# Editing an antibody Fv against the syntenin-1 PDZ domain

The target is a PDZ domain of mouse syntenin-1: EVILCKDQDGKIGLRLKSIDNGIFVQLVQANSPASLVGLRFGDQVLQINGENCAGWSSDKAHKVLKQAFGEKITMTIRDR

The starting Fv, with heavy (HC) and light (LC) chains each numbered sequentially: VH: QVQLTESGPGLVAPSQSLSITCTVSGFSLTSYNVHWVRQPPGKGLEWLVVIGSDGRTAYNSALKSRLSISKDNSKSQVFLKMNSLQTDDTAMYYCARDDDMRYWGQGTTLTVSS VL: DIELTQSPATLSVTPGDSVSLSCRASQSLGDDLHWYQQKSHESPRLLIKYASQLMSGIPSRFSGSGSGTDFTLSINSVETEDFGMYFCQQDNVFSSTFGGGTKLEIK

Predicted starting complex, target first:
Amino acid sequence: EVILCKDQDGKIGLRLKSIDNGIFVQLVQANSPASLVGLRFGDQVLQINGENCAGWSSDKAHKVLKQAFGEKITMTIRDR
Amino acid sequence: QVQLTESGPGLVAPSQSLSITCTVSGFSLTSYNVHWVRQPPGKGLEWLVVIGSDGRTAYNSALKSRLSISKDNSKSQVFLKMNSLQTDDTAMYYCARDDDMRYWGQGTTLTVSS
Amino acid sequence: DIELTQSPATLSVTPGDSVSLSCRASQSLGDDLHWYQQKSHESPRLLIKYASQLMSGIPSRFSGSGSGTDFTLSINSVETEDFGMYFCQQDNVFSSTFGGGTKLEIK
């Protein structure tokens, strides 16, 4: 489990991709909230704010991140 | 403007190694992943390898034993090496930025011939 | 490994015809399938991402459809600039695969 704090622009520096009904990290920007908590290219995201990501589209995953209440986002991650 | 430019030796003898460089501009290698893709003359595209913005890599499993990728973020350069070249490694070699691979270089031709 | 099978291998048409190009995957991709055009001596050009999302700057005569294992690129009223090679691609963060291509040529 990792907890990300949105930056001053409300972003976390993370791009997600839906692969075979799972959500995976496609891109981690350097010096971003995502990089600071150790997220890496290829990691699987299992939950976002307690909600299971199985079957989500890439668009849904990004919308959930964008619309998340508050400044913190909690994720459950499986390392590649 | 986003640009990727490949440079390499052009002609290499069999059994030697390939070393080619992708030089990028208009973006930072710490913000995007970069792929290598090759295309033999008159044939289709073959994905080779990706290096992530964070340095993590993934390789085409059929070629993994012969490939390595690295980068120098401060020089905006990505390096591809391939060992034990054979004539069927003759191809155009492209680098592309992993934002759905919208940005490609012009490619550099490698000919493997004695 | 995921295999992508494109058909037909060659499609000969007259400008003004409408055509459909097929890409079939060896396993379900959801919508993770992308289409490229490549003209002679040029780098590939991304036309459609995620099965159906037309890229900015691509003419509206191009469209994509399908999900799972069967995908189609459609060109409504082919223009002379459209002749060339078309490739489908799946791209997961662990590997990528391109189809063998379909050549669109003038009859």

All structures and binding outcomes here come from prediction rather than experiment.

## Trial 1: HC S31R/N33S

HC S31R/N33S ranks far worse than the starting design. Originally, HC Ser31 grazes target Leu27 and Gln29, and HC Asn33 hydrogen-bonds to the backbone of target Gln26. Serine may be too short for that bond, but the variant has no reliable pose and neither edit is isolated.

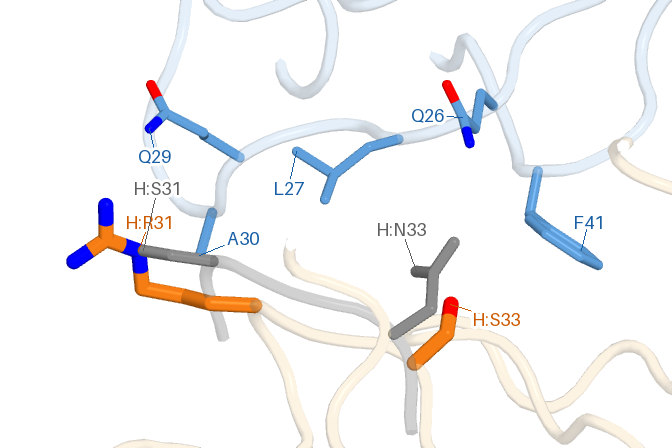
HC S31R/N33S, with old side chains gray, new ones orange, and target residues including Gln26, Leu27 and Gln29 blue. Each close-up shows one of several predicted models, with close polar atoms joined by dashes; a bond that most other predictions lack is treated as absent in the text.

## Trial 2: LC G30L

LC G30L underperforms the starting design in silico. LC Gly30 has no steady target contact, and the leucine variant cannot be placed with confidence, so contacts do not explain the loss.

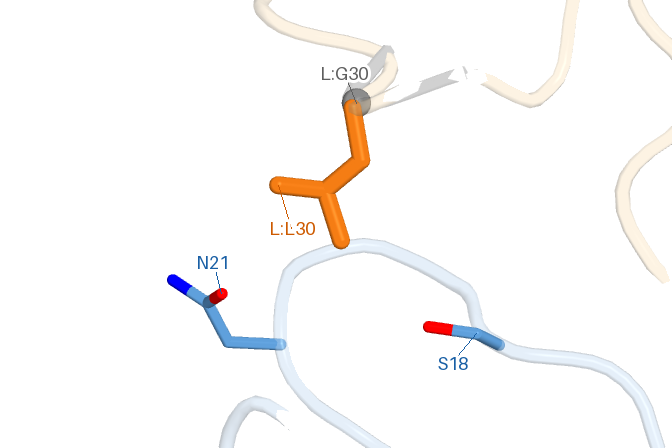
LC G30L with target Ser18 and Asn21.

## Trial 3: HC S31N / LC F94Y

HC S31N / LC F94Y is predicted to bind better and becomes the running best. HC Asn31 adds a light touch on target Ala30, while LC Tyr94 keeps the packing on target Phe24 and Arg80 but loses Gly42. Hydrogen bonds appear from HC Asp98 to target Gln26, and from LC Ser28 and Leu29 to target Asp20. The gain may reflect this wider adjustment, and neither edit can be credited alone.

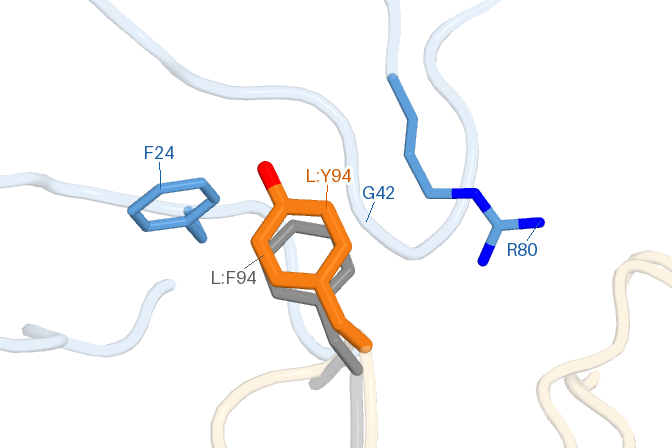
LC F94Y with target Phe24, Gly42 and Arg80.

## Trial 4: HC N33M

The calculation strongly disfavors HC N33M against the running best and yields no dependable pose. Methionine lacks the amide that bonds to the backbone of target Gln26, suggesting that this position needs a compact polar side chain.

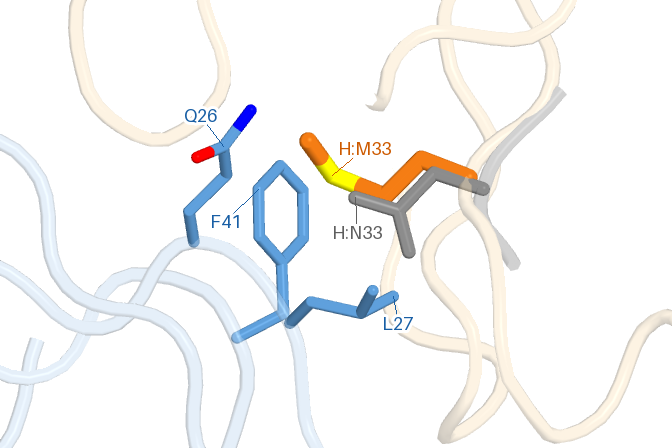
HC N33M laid onto the earlier pose, with target Gln26, Leu27 and Phe41.

## Trial 5: HC G52S

HC G52S outperforms the running best in silico and is carried forward. Glycine only brushes target Phe41, whereas serine packs against it, probably filling a small gap. HC Asn31 gains packing on target Gln29 and HC Asp54 a backbone hydrogen bond to target Arg40, although LC Tyr94 loses its packing on target Arg80.

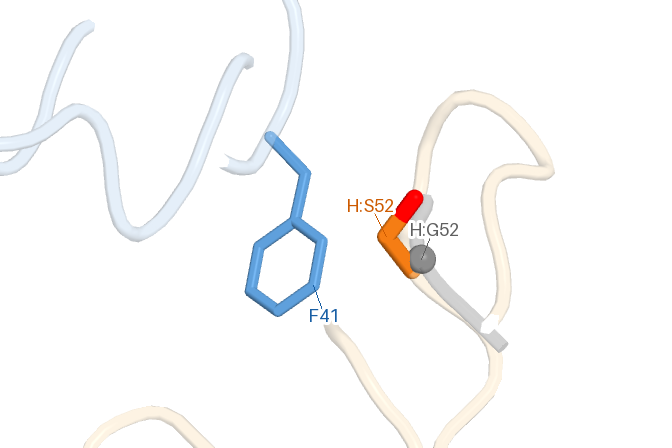
HC G52S with target Phe41.

## Trial 6: HC S52D

HC S52D is predicted to weaken binding sharply. Serine rests against target Phe41, while the aspartate variant has no trustworthy pose. A likely reason is the cost of stripping water from a carboxylate beside a nonpolar ring.

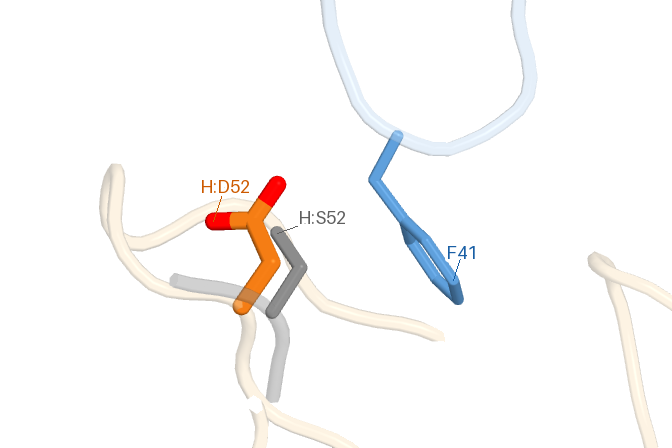
HC S52D with target Phe41.

## Trial 7: HC M101I / LC Y94F

HC M101I / LC Y94F ranks better and becomes the running best, keeping HC Asn31 and Ser52. The restored LC Phe94 packs against target Ile19 as well as Phe24, and LC Val93 gains packing on target Gln26. Losing the hydroxyl may suit this nonpolar patch. HC residue 101 has no steady target contact in either form, but an indirect contribution remains possible.

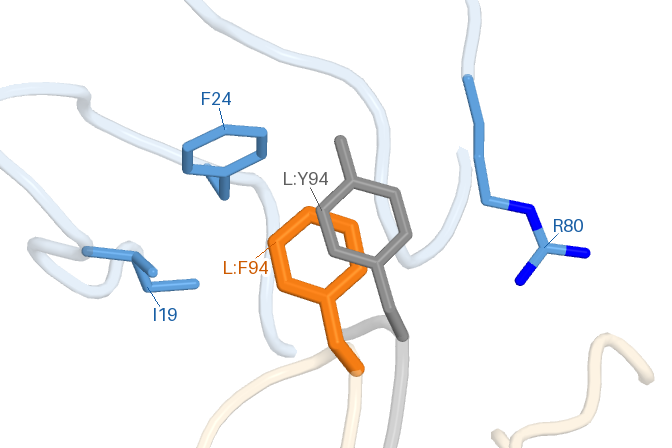
LC Y94F with target Ile19, Phe24 and Arg80.

## Trial 8: HC G55A/R102D

HC G55A/R102D ranks about level with the running best and is not kept. HC residue 55 only skims target Arg40 before and after, and HC residue 102 makes no lasting contact, consistent with two peripheral positions.

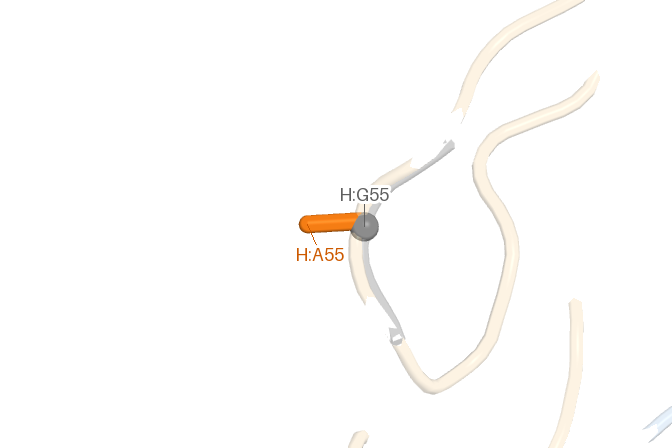
HC G55A, with no target residue close enough to draw.

## Trial 9: HC R102D / LC G30L

HC R102D / LC G30L leaves predicted binding about unchanged, so the running best stands. HC residue 102 still lacks steady contact, but LC Leu30 packs against target Ser57. Gains elsewhere, including a salt bridge from HC Asp98 to target Arg15, may balance losses such as HC Val50's packing on target Phe41. Given trial 2, the leucine's effect seems to depend on the surrounding sequence.

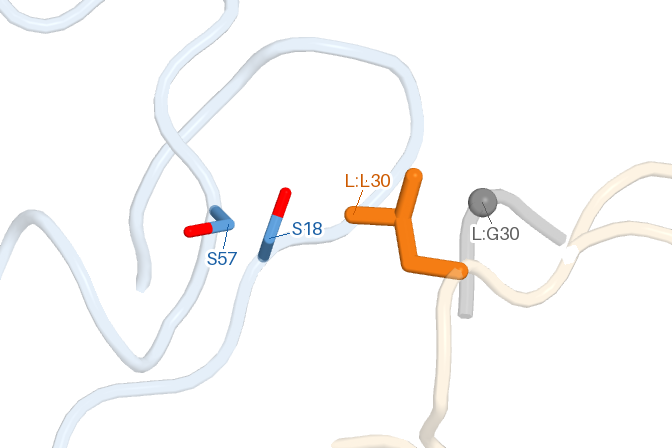
LC G30L with target Ser18 and Ser57.

## Trial 10: HC R56E

HC R56E is predicted to bind worse than the running best. HC Arg56 lies near the like charges of target Arg40 and Arg80, and glutamate forms salt bridges with both. However, it gives up the salt bridge to target Asp43, the hydrogen bond to the Phe41 backbone and the packing on Arg80. Those contacts apparently outweigh the relief of repulsion.

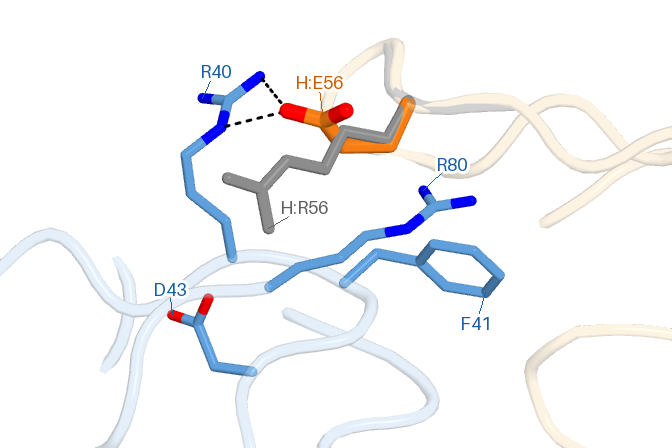
HC R56E with target Arg40, Phe41, Asp43 and Arg80.

## Trial 11: HC R56K / LC V93I

HC R56K / LC V93I underperforms in silico. HC Lys56 still packs against target Arg40 and Phe41 but loses arginine's bonds to Asp43 and the Phe41 backbone. LC Ile93 gains target Lys17 while giving up Phe24 and Gly42. From this pair alone, either edit could be responsible.

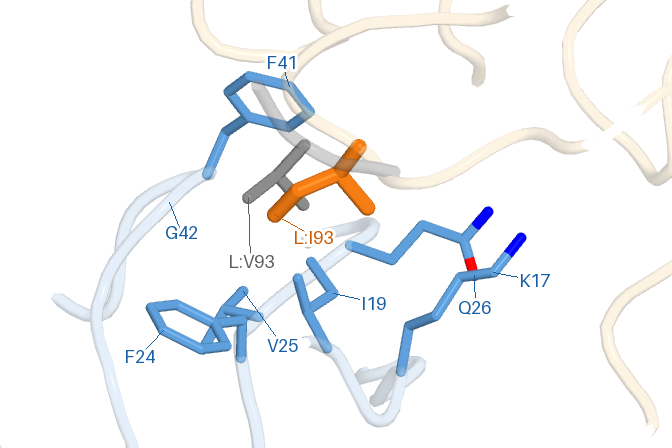
LC V93I with target residues including Lys17, Ile19, Phe24 and Phe41.

## Trial 12: HC R56K

Alone, HC R56K ranks far worse than the running best. The bonds to target Asp43 and the Phe41 backbone again disappear, as does HC Thr57's backbone hydrogen bond to target Arg80. Positive charge seems insufficient without arginine's longer reach and flat, hydrogen-donating guanidinium group. The milder loss in trial 11 suggests that LC Ile93 partly compensates when lysine is present.

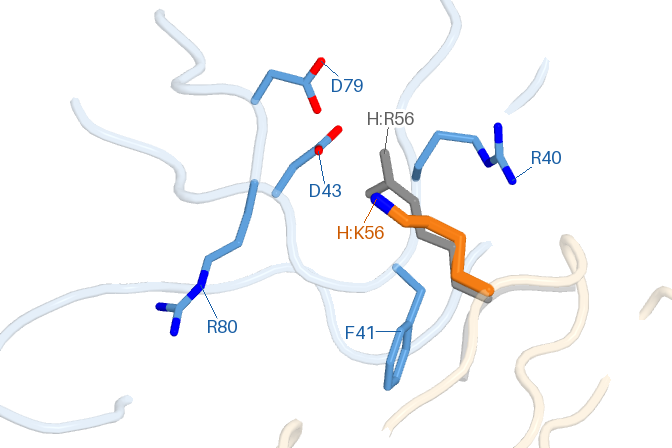
HC R56K with target residues including Phe41, Asp43 and Arg80.

## Trial 13: HC S53L / LC N92W

HC S53L / LC N92W is heavily disfavored by the calculation, with no credible pose. In the running best, HC Ser53 hydrogen-bonds to the backbone of target Val28 and LC Asn92 lies against target Ile19. The missing hydroxyl or extra bulk at either site could account for the drop.

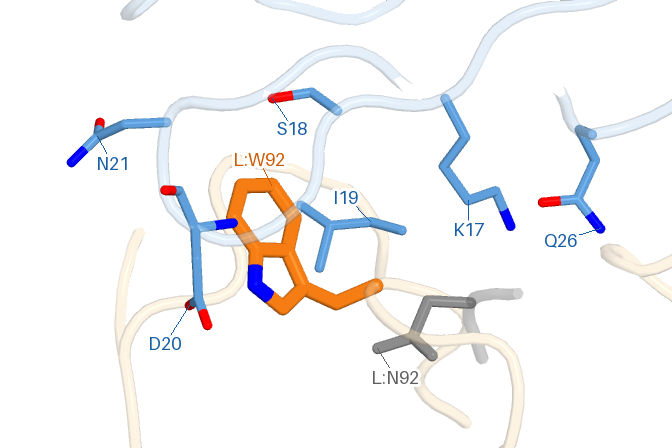
LC N92W laid onto the earlier pose, with target residues including Ser18, Ile19 and Asp20.

## Trial 14: HC R56G / LC F94I

HC R56G / LC F94I is predicted to bind far worse, and its placement is uncertain. Glycine removes the side chain behind HC Arg56's bonds, and isoleucine replaces the ring lying against target Ile19 and Phe24. Earlier trials make the arginine a likely factor, though its share is unknown.

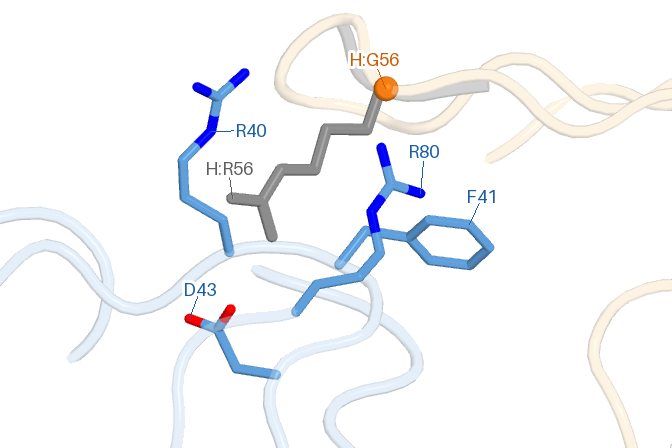
HC R56G laid onto the earlier pose, with target Arg40, Phe41, Asp43 and Arg80.

## Trial 15: HC S52R / LC D91F

HC S52R / LC D91F greatly underperforms in silico and gives no reliable complex. Arginine may be too large for serine's place beside target Phe41, and phenylalanine cannot reproduce LC Asp91's salt bridge to target Lys17. The two effects cannot be separated.

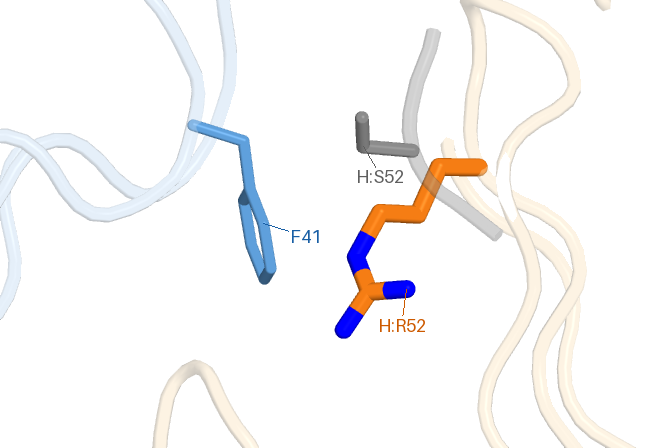
HC S52R with target Phe41.

## Trial 16: HC N33V/D99E

HC N33V/D99E ranks far worse than the running best. HC Val33 only grazes target Gln26 and Leu27, without asparagine's hydrogen bond. HC Glu99 trades aspartate's hydrogen bond and packing on target Gln26 for a salt bridge to Arg15. Both edits loosen the hold on target Gln26, a plausible source of the loss.

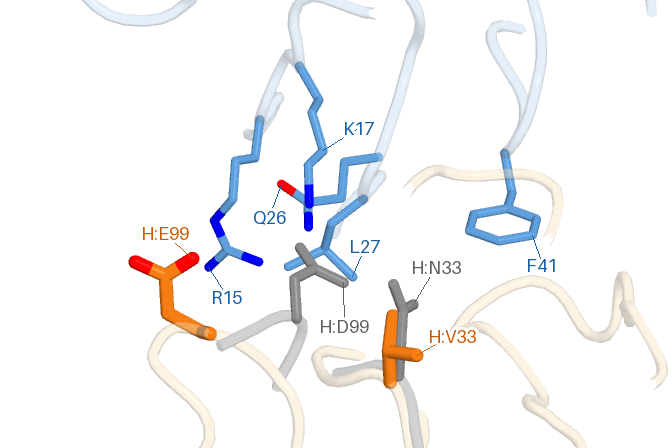
HC N33V/D99E with target residues including Arg15, Gln26 and Leu27.

## Trial 17: HC D54E/R56T

HC D54E/R56T is predicted to weaken binding greatly. HC Glu54 keeps the salt bridge to target Arg40 but loses the backbone hydrogen bond to it. HC Thr56 packs against target Phe41 and Arg80 without arginine's polar bonds. This fits the other replacements of HC Arg56, although the glutamate may contribute.

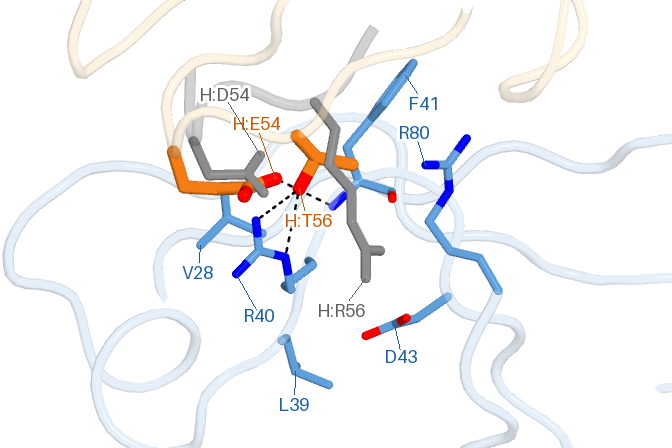
HC D54E/R56T with target residues including Arg40, Phe41, Asp43 and Arg80.

## Trial 18: HC D98Y

HC D98Y ranks about the same as the running best and is not adopted. Neither side chain holds a steady target contact here, and new packing of LC Phe94 on target Arg80 brings no clear benefit.

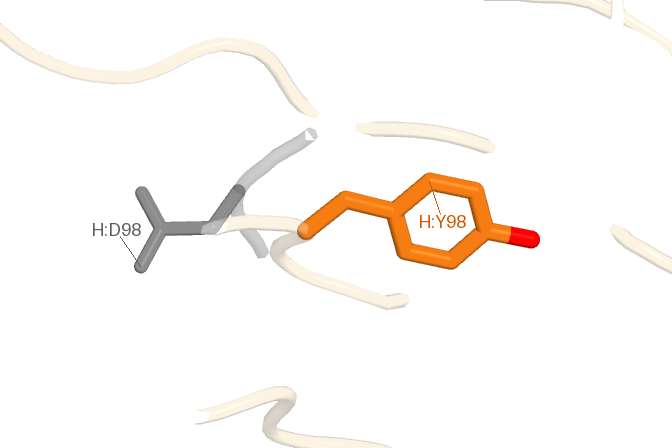
HC D98Y, with no target residue close enough to draw.

## The overall best design

The best design comes from trial 7 and carries HC S31N/G52S/M101I with the original LC. It ranks far better than the start, and its predicted interface is moderately confident.

Its sequence: VH: QVQLTESGPGLVAPSQSLSITCTVSGFSLTNYNVHWVRQPPGKGLEWLVVISSDGRTAYNSALKSRLSISKDNSKSQVFLKMNSLQTDDTAMYYCARDDDIRYWGQGTTLTVSS VL: DIELTQSPATLSVTPGDSVSLSCRASQSLGDDLHWYQQKSHESPRLLIKYASQLMSGIPSRFSGSGSGTDFTLSINSVETEDFGMYFCQQDNVFSSTFGGGTKLEIK

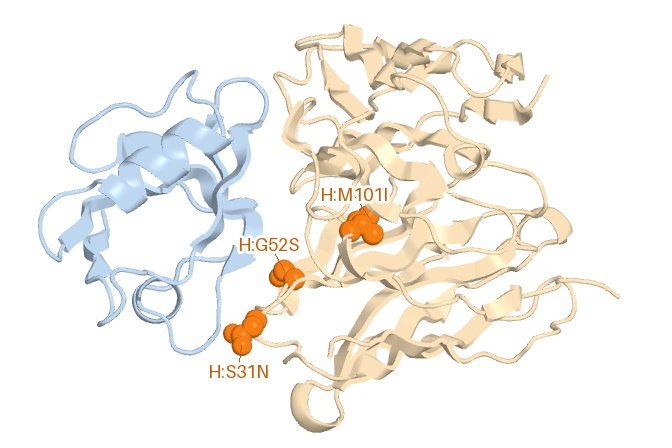
The final complex, with the target pale blue, the binder pale orange and side chains that differ from the start as orange spheres.

## What this target wants from a binder

The predictions favor an HC loop fitted closely around target Arg40, Phe41 and Asp43. Small HC Ser52 packs beside target Phe41, HC Asp54 pairs with target Arg40, and HC Arg56 bonds to target Asp43 and the Phe41 backbone. Short polar side chains suit the neighboring strand: HC Asn33 and Asp99 engage target Gln26, and HC Ser53 reaches the backbone of target Val28. Single edits support the choices at HC 33, 52 and 56, while the others rest on contacts and paired edits.

On the LC, the favored model sets acidic Asp32 and Asp91 against target Lys17, and nonpolar Val93 and Phe94 against target Ile19 and Phe24.

The calculations argue against charged residues at HC 52, nonpolar residues at HC 33, and replacing HC Arg56, even with lysine. They also disfavor trading established hydrogen bonds for new salt bridges, however well the charges appear to match.